Q: The target is a ribbon-helix-helix domain-containing protein from Alphaproteobacteria, possibly just one domain of it: MNFRRDHLLCKNVTINGHRTSLRLEQTFWDAFNEICQREELTVHQLFALIENHRQGSSRTSAVRTFIVNYLRAQVSKNNLHRKGNLSLILSEKFSGAGRDGVRDAEG

The starting binder is a nanobody: QVQLQESGGGLVQPGGSLRLSCAASGTSGRNRAMGWYRQAPGKERELVASITGYDATFYAESVEGRFTISRDNVKNTLYLQMNSLKPEDTAMYYCRDFSTDSWGQGTQVTVSS

Predicted starting complex, target first:
Amino acid sequence: MNFRRDHLLCKNVTINGHRTSLRLEQTFWDAFNEICQREELTVHQLFALIENHRQGSSRTSAVRTFIVNYLRAQVSKNNLHRKGNLSLILSEKFSGAGRDGVRDAEG
Amino acid sequence: QVQLQESGGGLVQPGGSLRLSCAASGTSGRNRAMGWYRQAPGKERELVASITGYDATFYAESVEGRFTISRDNVKNTLYLQMNSLKPEDTAMYYCRDFSTDSWGQGTQVTVSS
């Protein structure tokens, strides 16, 4: 792993034919590229999608917000597939000291 | 190739509602990142709403709280529910598949009394 994942990394990008620069932590660059792979989008296509939704925020904020919302949706969908909504709620309630007692038989 | 066909546009009074549909054919059945764009006369085409393969949704500020994007993966159909319509929502509405860069022919929405 790169030790400098918390530092901003500036990259020059082209968004809808306009050159600009973005400063994001390496972890966000990694997540951005992972989303491209999962969605079968090019880097250009994903930047265009995010830019087309951007209104008033900085490009950096728009990219981070998109990544977080994307990953939150993915986590929710995976948990629903595996355990259903009620099981997800119960897992959140037992994230503390009672976690070991949550292994009831499923169905 | 993905083929997209919009429907559900029409003339509606301010404050009214419409639901747009975009039927997709030629897809492999997997979830795809898709969106709704609109273009008013003399304006640039703008992205109104999008949905990703994991159902993350995103909206333009001008429509947030009024419009809802959704899809039915069994019917391969993307929807845009438009509530509390305003005259400034008047435009040609297009659906898009982002991975194939495919567009539909568009459906007209006119909000006028």

Where does it sit?

A: On a mostly helical site. Its CDR2 loop covers the target's Phe66 and Tyr70 and reaches Glu39 and Lys77, while CDR3 meets target Gln45 and Leu49. These complexes are computed models, so every binding outcome is a prediction rather than a measurement.

Q: What does changing the binder's tyrosine 54 to arginine do?

A: It is predicted to destabilize the complex severely. Tyr54, in CDR2, rests against target Tyr70 and Gln74, whereas the arginine candidate cannot be placed reliably. A positive charge may be unwelcome near target Lys77.

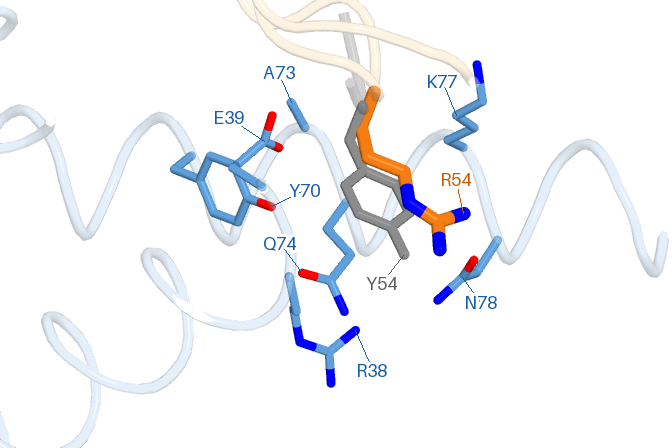
Tyrosine 54 (gray) to arginine (orange), overlaid on the parent pose, with target residues including Tyr70, Gln74 and Lys77 in blue. Here and below, any dashes link polar atoms that lie close in one sampled model; the text goes by what most predictions agree on, which may be fewer bonds.

Q: How about threonine 52 to histidine, tyrosine 54 to glutamate and serine 99 to lysine?

A: This candidate underperforms badly in silico. In the parent sequence, Thr52 and Tyr54 both lean on target Tyr70, while Ser99 in CDR3 only grazes the target. No dependable arrangement emerges afterward, and the blame cannot be divided among the substitutions.

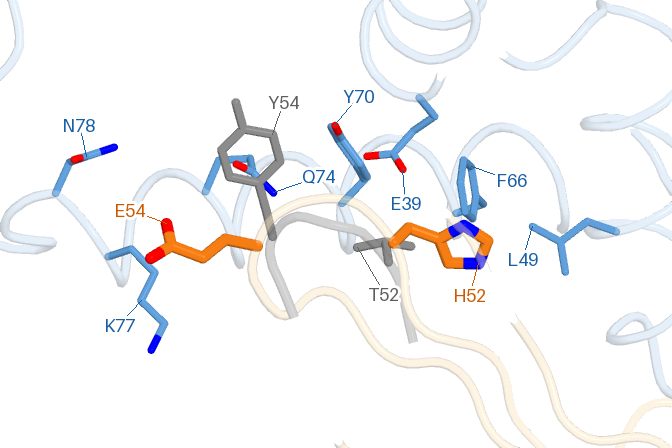
Threonine 52 to histidine and tyrosine 54 to glutamate, near target Glu39, Phe66 and Tyr70.

Q: And glycine 53 to serine, in CDR2?

A: The modelled interaction gets weaker. Serine keeps glycine's backbone hydrogen bond to target Glu39 and adds a side-chain bond to it, so the contacts don't explain the loss. Perhaps the loop needs a backbone shape that glycine adopts most easily.

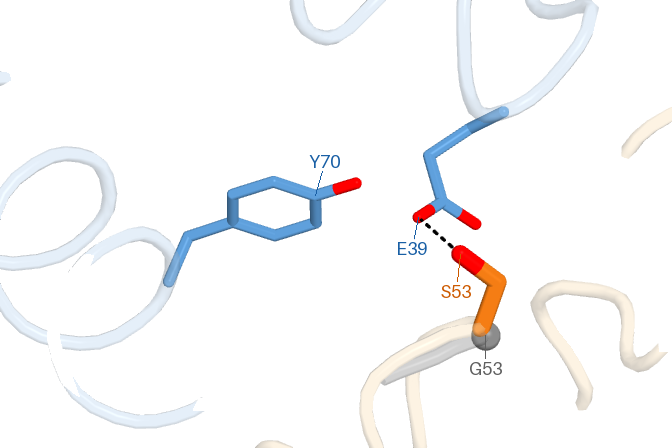
Glycine 53 to serine, beside target Glu39 and Tyr70.

Q: What about glycine 53 to alanine?

A: It underperforms in silico. The backbone bond to target Glu39 survives, but the binder's neighboring Tyr54 loses touch with target Gln74. Even a methyl group seems to disturb this loop.

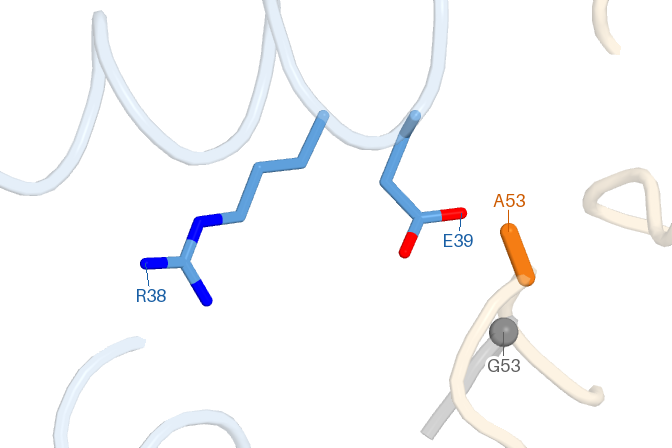
Glycine 53 to alanine, beside target Arg38 and Glu39.

Q: And glycine 53 to threonine?

A: The modelled interaction gets far weaker. Where glycine bonds to target Glu39, there is now no trustworthy placement. Threonine branches close to the backbone, which probably restricts the loop further.

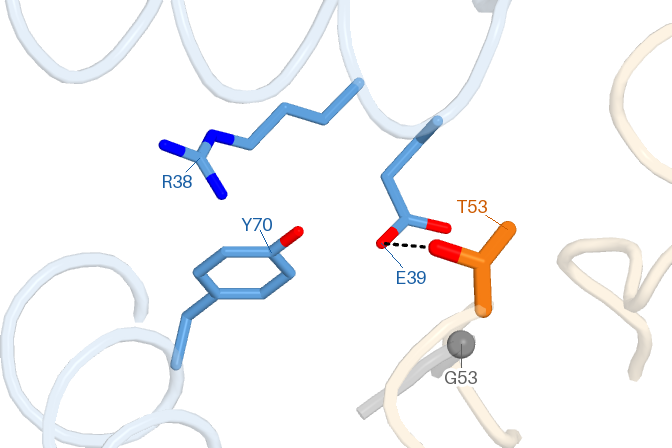
Glycine 53 to threonine, with target Arg38, Glu39 and Tyr70.

Q: What comes of asparagine 31 to isoleucine, alanine 56 to phenylalanine and tyrosine 59 to serine?

A: Together they are predicted to stabilize the complex, and this becomes the parent sequence. Ala56 in CDR2 touches only target Tyr70, while the phenylalanine ring spreads across Phe66, Asn69, Tyr70 and Ala73, a largely hydrophobic patch. Binder Thr52 moves from the target's aromatic rings to hydrogen-bond with Glu39. Positions 31 and 59 make little contact before or after, so Phe56 is a plausible contributor, though it is not tested alone.

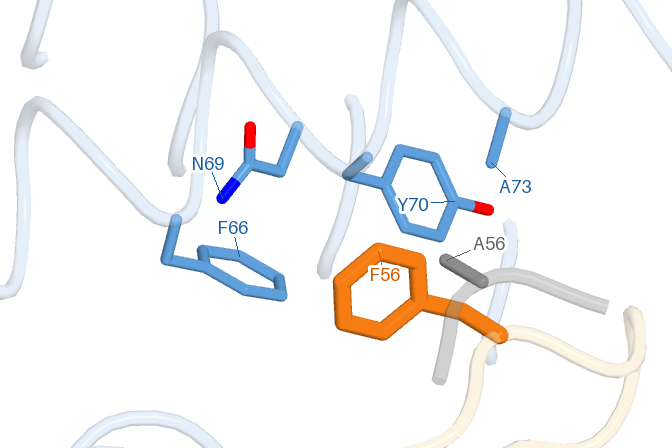
Alanine 56 to phenylalanine, with target Phe66, Asn69, Tyr70 and Ala73.

Q: How does serine 99 to arginine fare?

A: The modelled interaction is essentially unchanged, so the parent sequence stays. Serine's backbone bond to target Gln45 gives way to a salt bridge with Glu40, while binder Ala33 loses contact with target Leu41. Gains and losses may cancel.

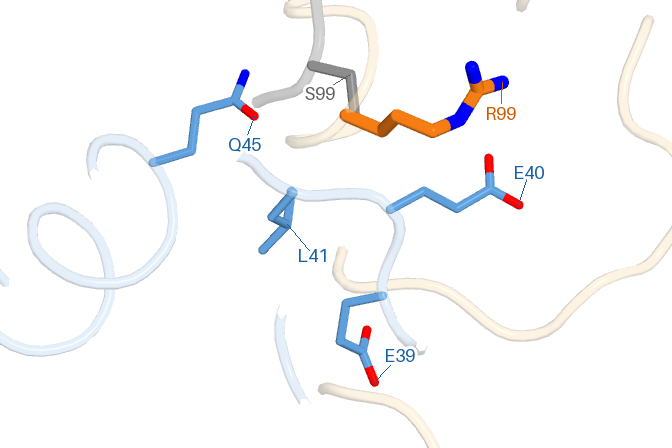
Serine 99 to arginine, near target Glu40 and Gln45.

Q: What about glycine 53 to aspartate?

A: A large destabilization is predicted. The candidate finds no convincing position on the target. Aspartate sacrifices glycine's flexibility and may also repel target Glu39, glycine's hydrogen-bond partner.

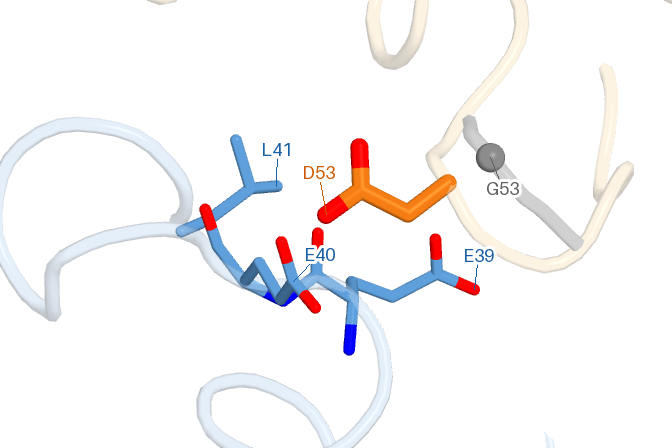
Glycine 53 to aspartate, overlaid on the parent pose near target Glu39, Glu40 and Leu41.

Q: And tyrosine 54 to lysine?

A: It underperforms heavily in silico. Tyr54 now lies against target Arg38 and Glu39, with backbone bonds to Glu39 and Lys77, and lysine leaves the placement uncertain. As with arginine, a long positive side chain may sit poorly near the target's Arg38 and Lys77.

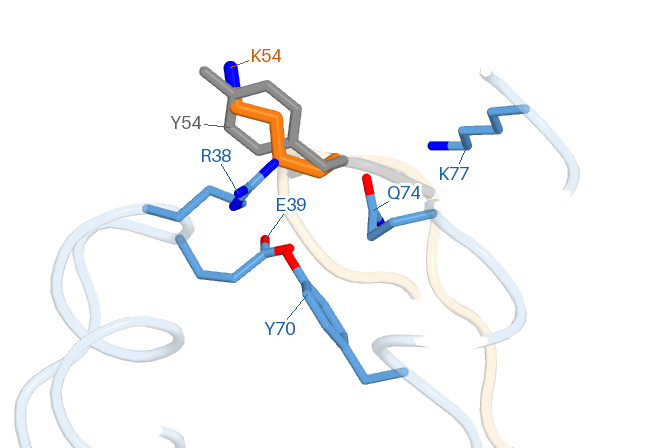
Tyrosine 54 to lysine, among target Arg38, Glu39 and Lys77.

Q: What does phenylalanine 58 to methionine do?

A: The modelled interaction gets stronger, and the substitution carries forward. This CDR2 position keeps its contacts with target Leu49, His53 and Phe66 but gives up Ile50, and the binder's framework Tyr37 gains a hydrogen bond to target Asn52. A flexible hydrophobic chain may fit here more comfortably than a rigid ring.

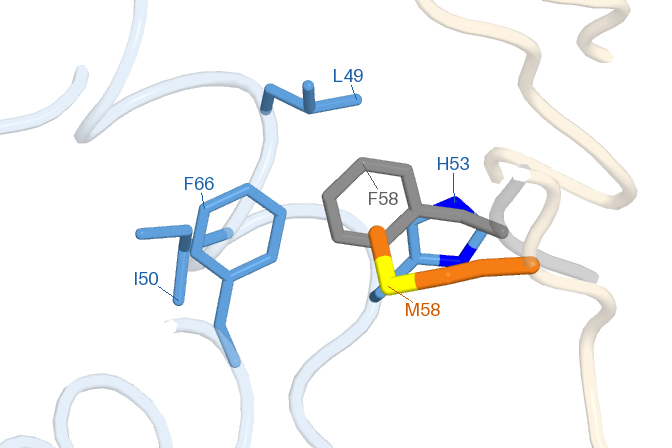
Phenylalanine 58 to methionine, with target Leu49, Ile50, His53 and Phe66.

Q: How about alanine 33 to glycine, tyrosine 54 to phenylalanine and serine 99 to tyrosine?

A: They are predicted to destabilize the complex greatly. Position 33 in CDR1 loses its hold on target Leu41, Phe54 stays against target Arg38 but lacks the backbone bond to Gln74, and Tyr99 trades the bond to target Gln45 for contact with Glu40. The whole binder shifts, and no single substitution can be held responsible.

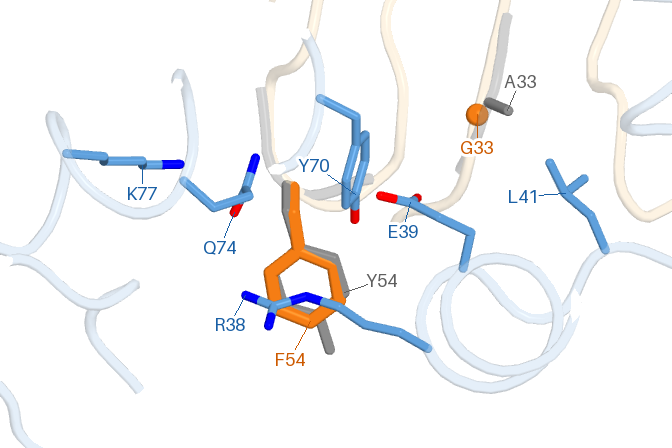
Tyrosine 54 to phenylalanine and alanine 33 to glycine, near target Arg38, Leu41 and Gln74.

Q: And arginine 32 to lysine, threonine 52 to isoleucine and aspartate 55 to glutamine?

A: The candidate roughly ties with the parent sequence in silico and is not kept. Unlike the arginine, Lys32 in CDR1 bonds to the backbone of target Arg38. Ile52 reaches target Phe66 but lacks the hydroxyl that bonds to Glu39, and position 55 loses a faint contact with target Lys77. These changes may offset each other.

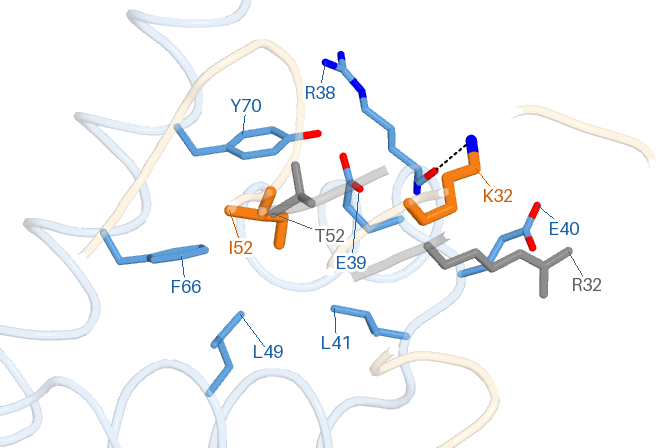
Threonine 52 to isoleucine and arginine 32 to lysine, with target Arg38, Glu39 and Phe66.

Q: What about phenylalanine 98 to leucine, in CDR3?

A: It underperforms in silico. Leucine retains the backbone bond to target Gln45 and contact with Leu49, yet binder Tyr37 loses its bond to target Asn52, and binder Ser50 its packing against target His53. The larger ring may help seat those neighbors.

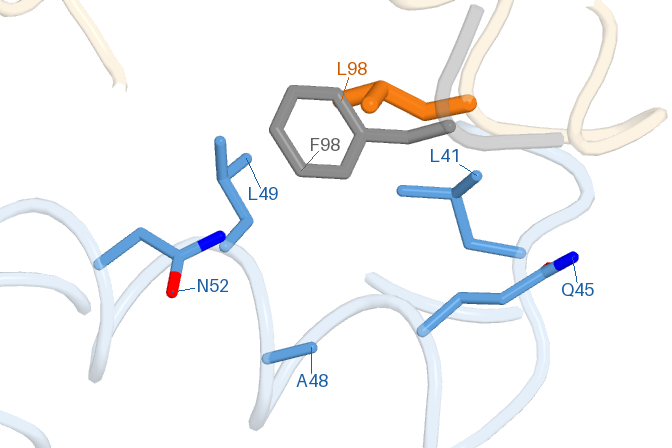
Phenylalanine 98 to leucine, near target Gln45, Leu49 and Asn52.

Q: And alanine 33 to valine?

A: This candidate outperforms the parent sequence in silico and replaces it. Alanine touches target Leu41, while valine reaches Glu39 as well, and binder Arg32 gains a hydrogen bond to the backbone of target Arg38. The extra methyl groups probably fill spare room.

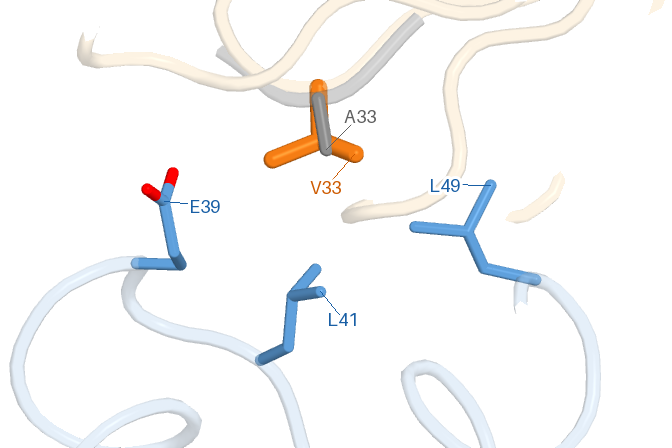
Alanine 33 to valine, with target Glu39, Leu41 and Leu49.

Q: What happens with tyrosine 54 to serine?

A: The modelled interaction holds about steady, and tyrosine stays. Serine gives up packing against target Arg38 and Glu39 but hydrogen-bonds to Glu39, Tyr70 and Gln74, keeping the backbone bond to Lys77. Polar contacts can apparently compensate for the ring.

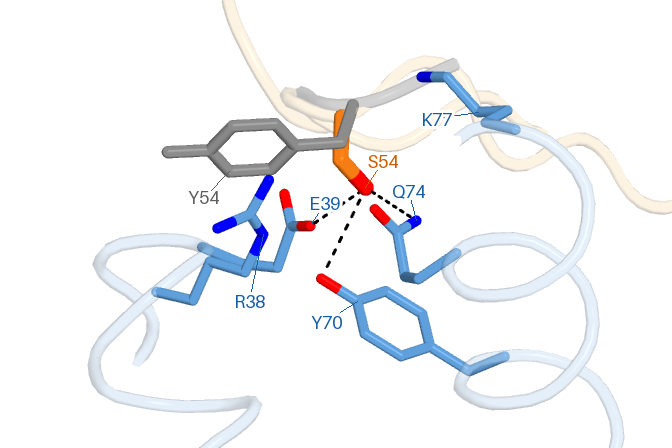
Tyrosine 54 to serine, among target Glu39, Tyr70, Gln74 and Lys77.

Q: How about serine 50 to glycine, phenylalanine 56 to leucine and phenylalanine 98 to tyrosine?

A: The modelled interaction becomes much weaker. Gly50 in CDR2 loses serine's hydrogen bond and packing with target His53, Leu56 no longer reaches target Ala73, and Tyr98 drops the backbone bond to target Gln45. Any of these could matter.

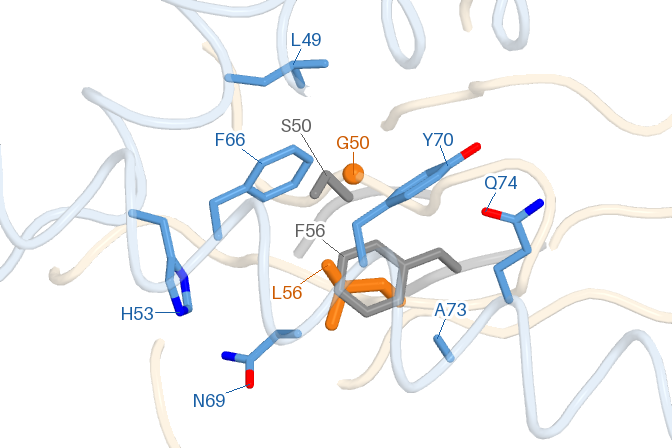
Phenylalanine 56 to leucine and serine 50 to glycine, near target His53, Phe66 and Ala73.

Q: And serine 99 to arginine, on the current parent sequence?

A: Predicted stability is about the same, so serine remains. Both residues bond to target Gln45 through the backbone, and arginine forms no salt bridge this time, suggesting its side chain adds little.

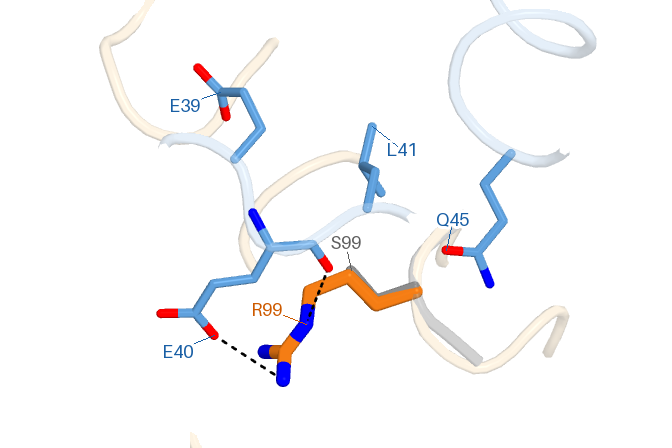
Serine 99 to arginine, beside target Glu40, Leu41 and Gln45.

Q: Which design comes out best overall?

A: The one combining asparagine 31 to isoleucine, alanine 33 to valine, alanine 56 to phenylalanine, phenylalanine 58 to methionine and tyrosine 59 to serine. It far outperforms the start in silico, with a confidently predicted interface. Its sequence is: QVQLQESGGGLVQPGGSLRLSCAASGTSGRIRVMGWYRQAPGKERELVASITGYDFTMSAESVEGRFTISRDNVKNTLYLQMNSLKPEDTAMYYCRDFSTDSWGQGTQVTVSS

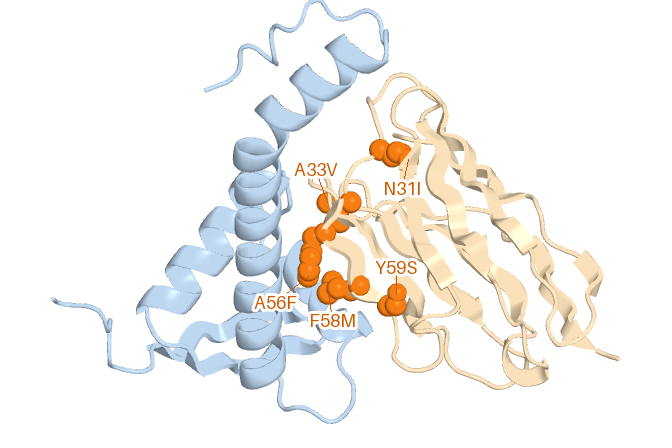
The whole final complex, with the target pale blue, the binder pale orange and side chains that differ from the start as orange spheres.

Q: What does this target want from a binder?

A: The predictions favor well-fitted hydrophobic side chains: valine at 33 against target Leu41, methionine at 58 against target Leu49, His53 and Phe66, and phenylalanine at 98 against target Leu49. Phenylalanine at 56 covers the patch around target Tyr70, though its support comes only from combined substitutions. Around these, the models retain hydrogen bonds from binder Tyr37, Ser50 and Thr52 to target Asn52, His53 and Glu39, respectively.

They also favor glycine at 53 over every replacement tried, accept tyrosine or serine at 54, and accept serine or arginine at 99. They argue against arginine or lysine at 54, and against shrinking Phe98 to leucine.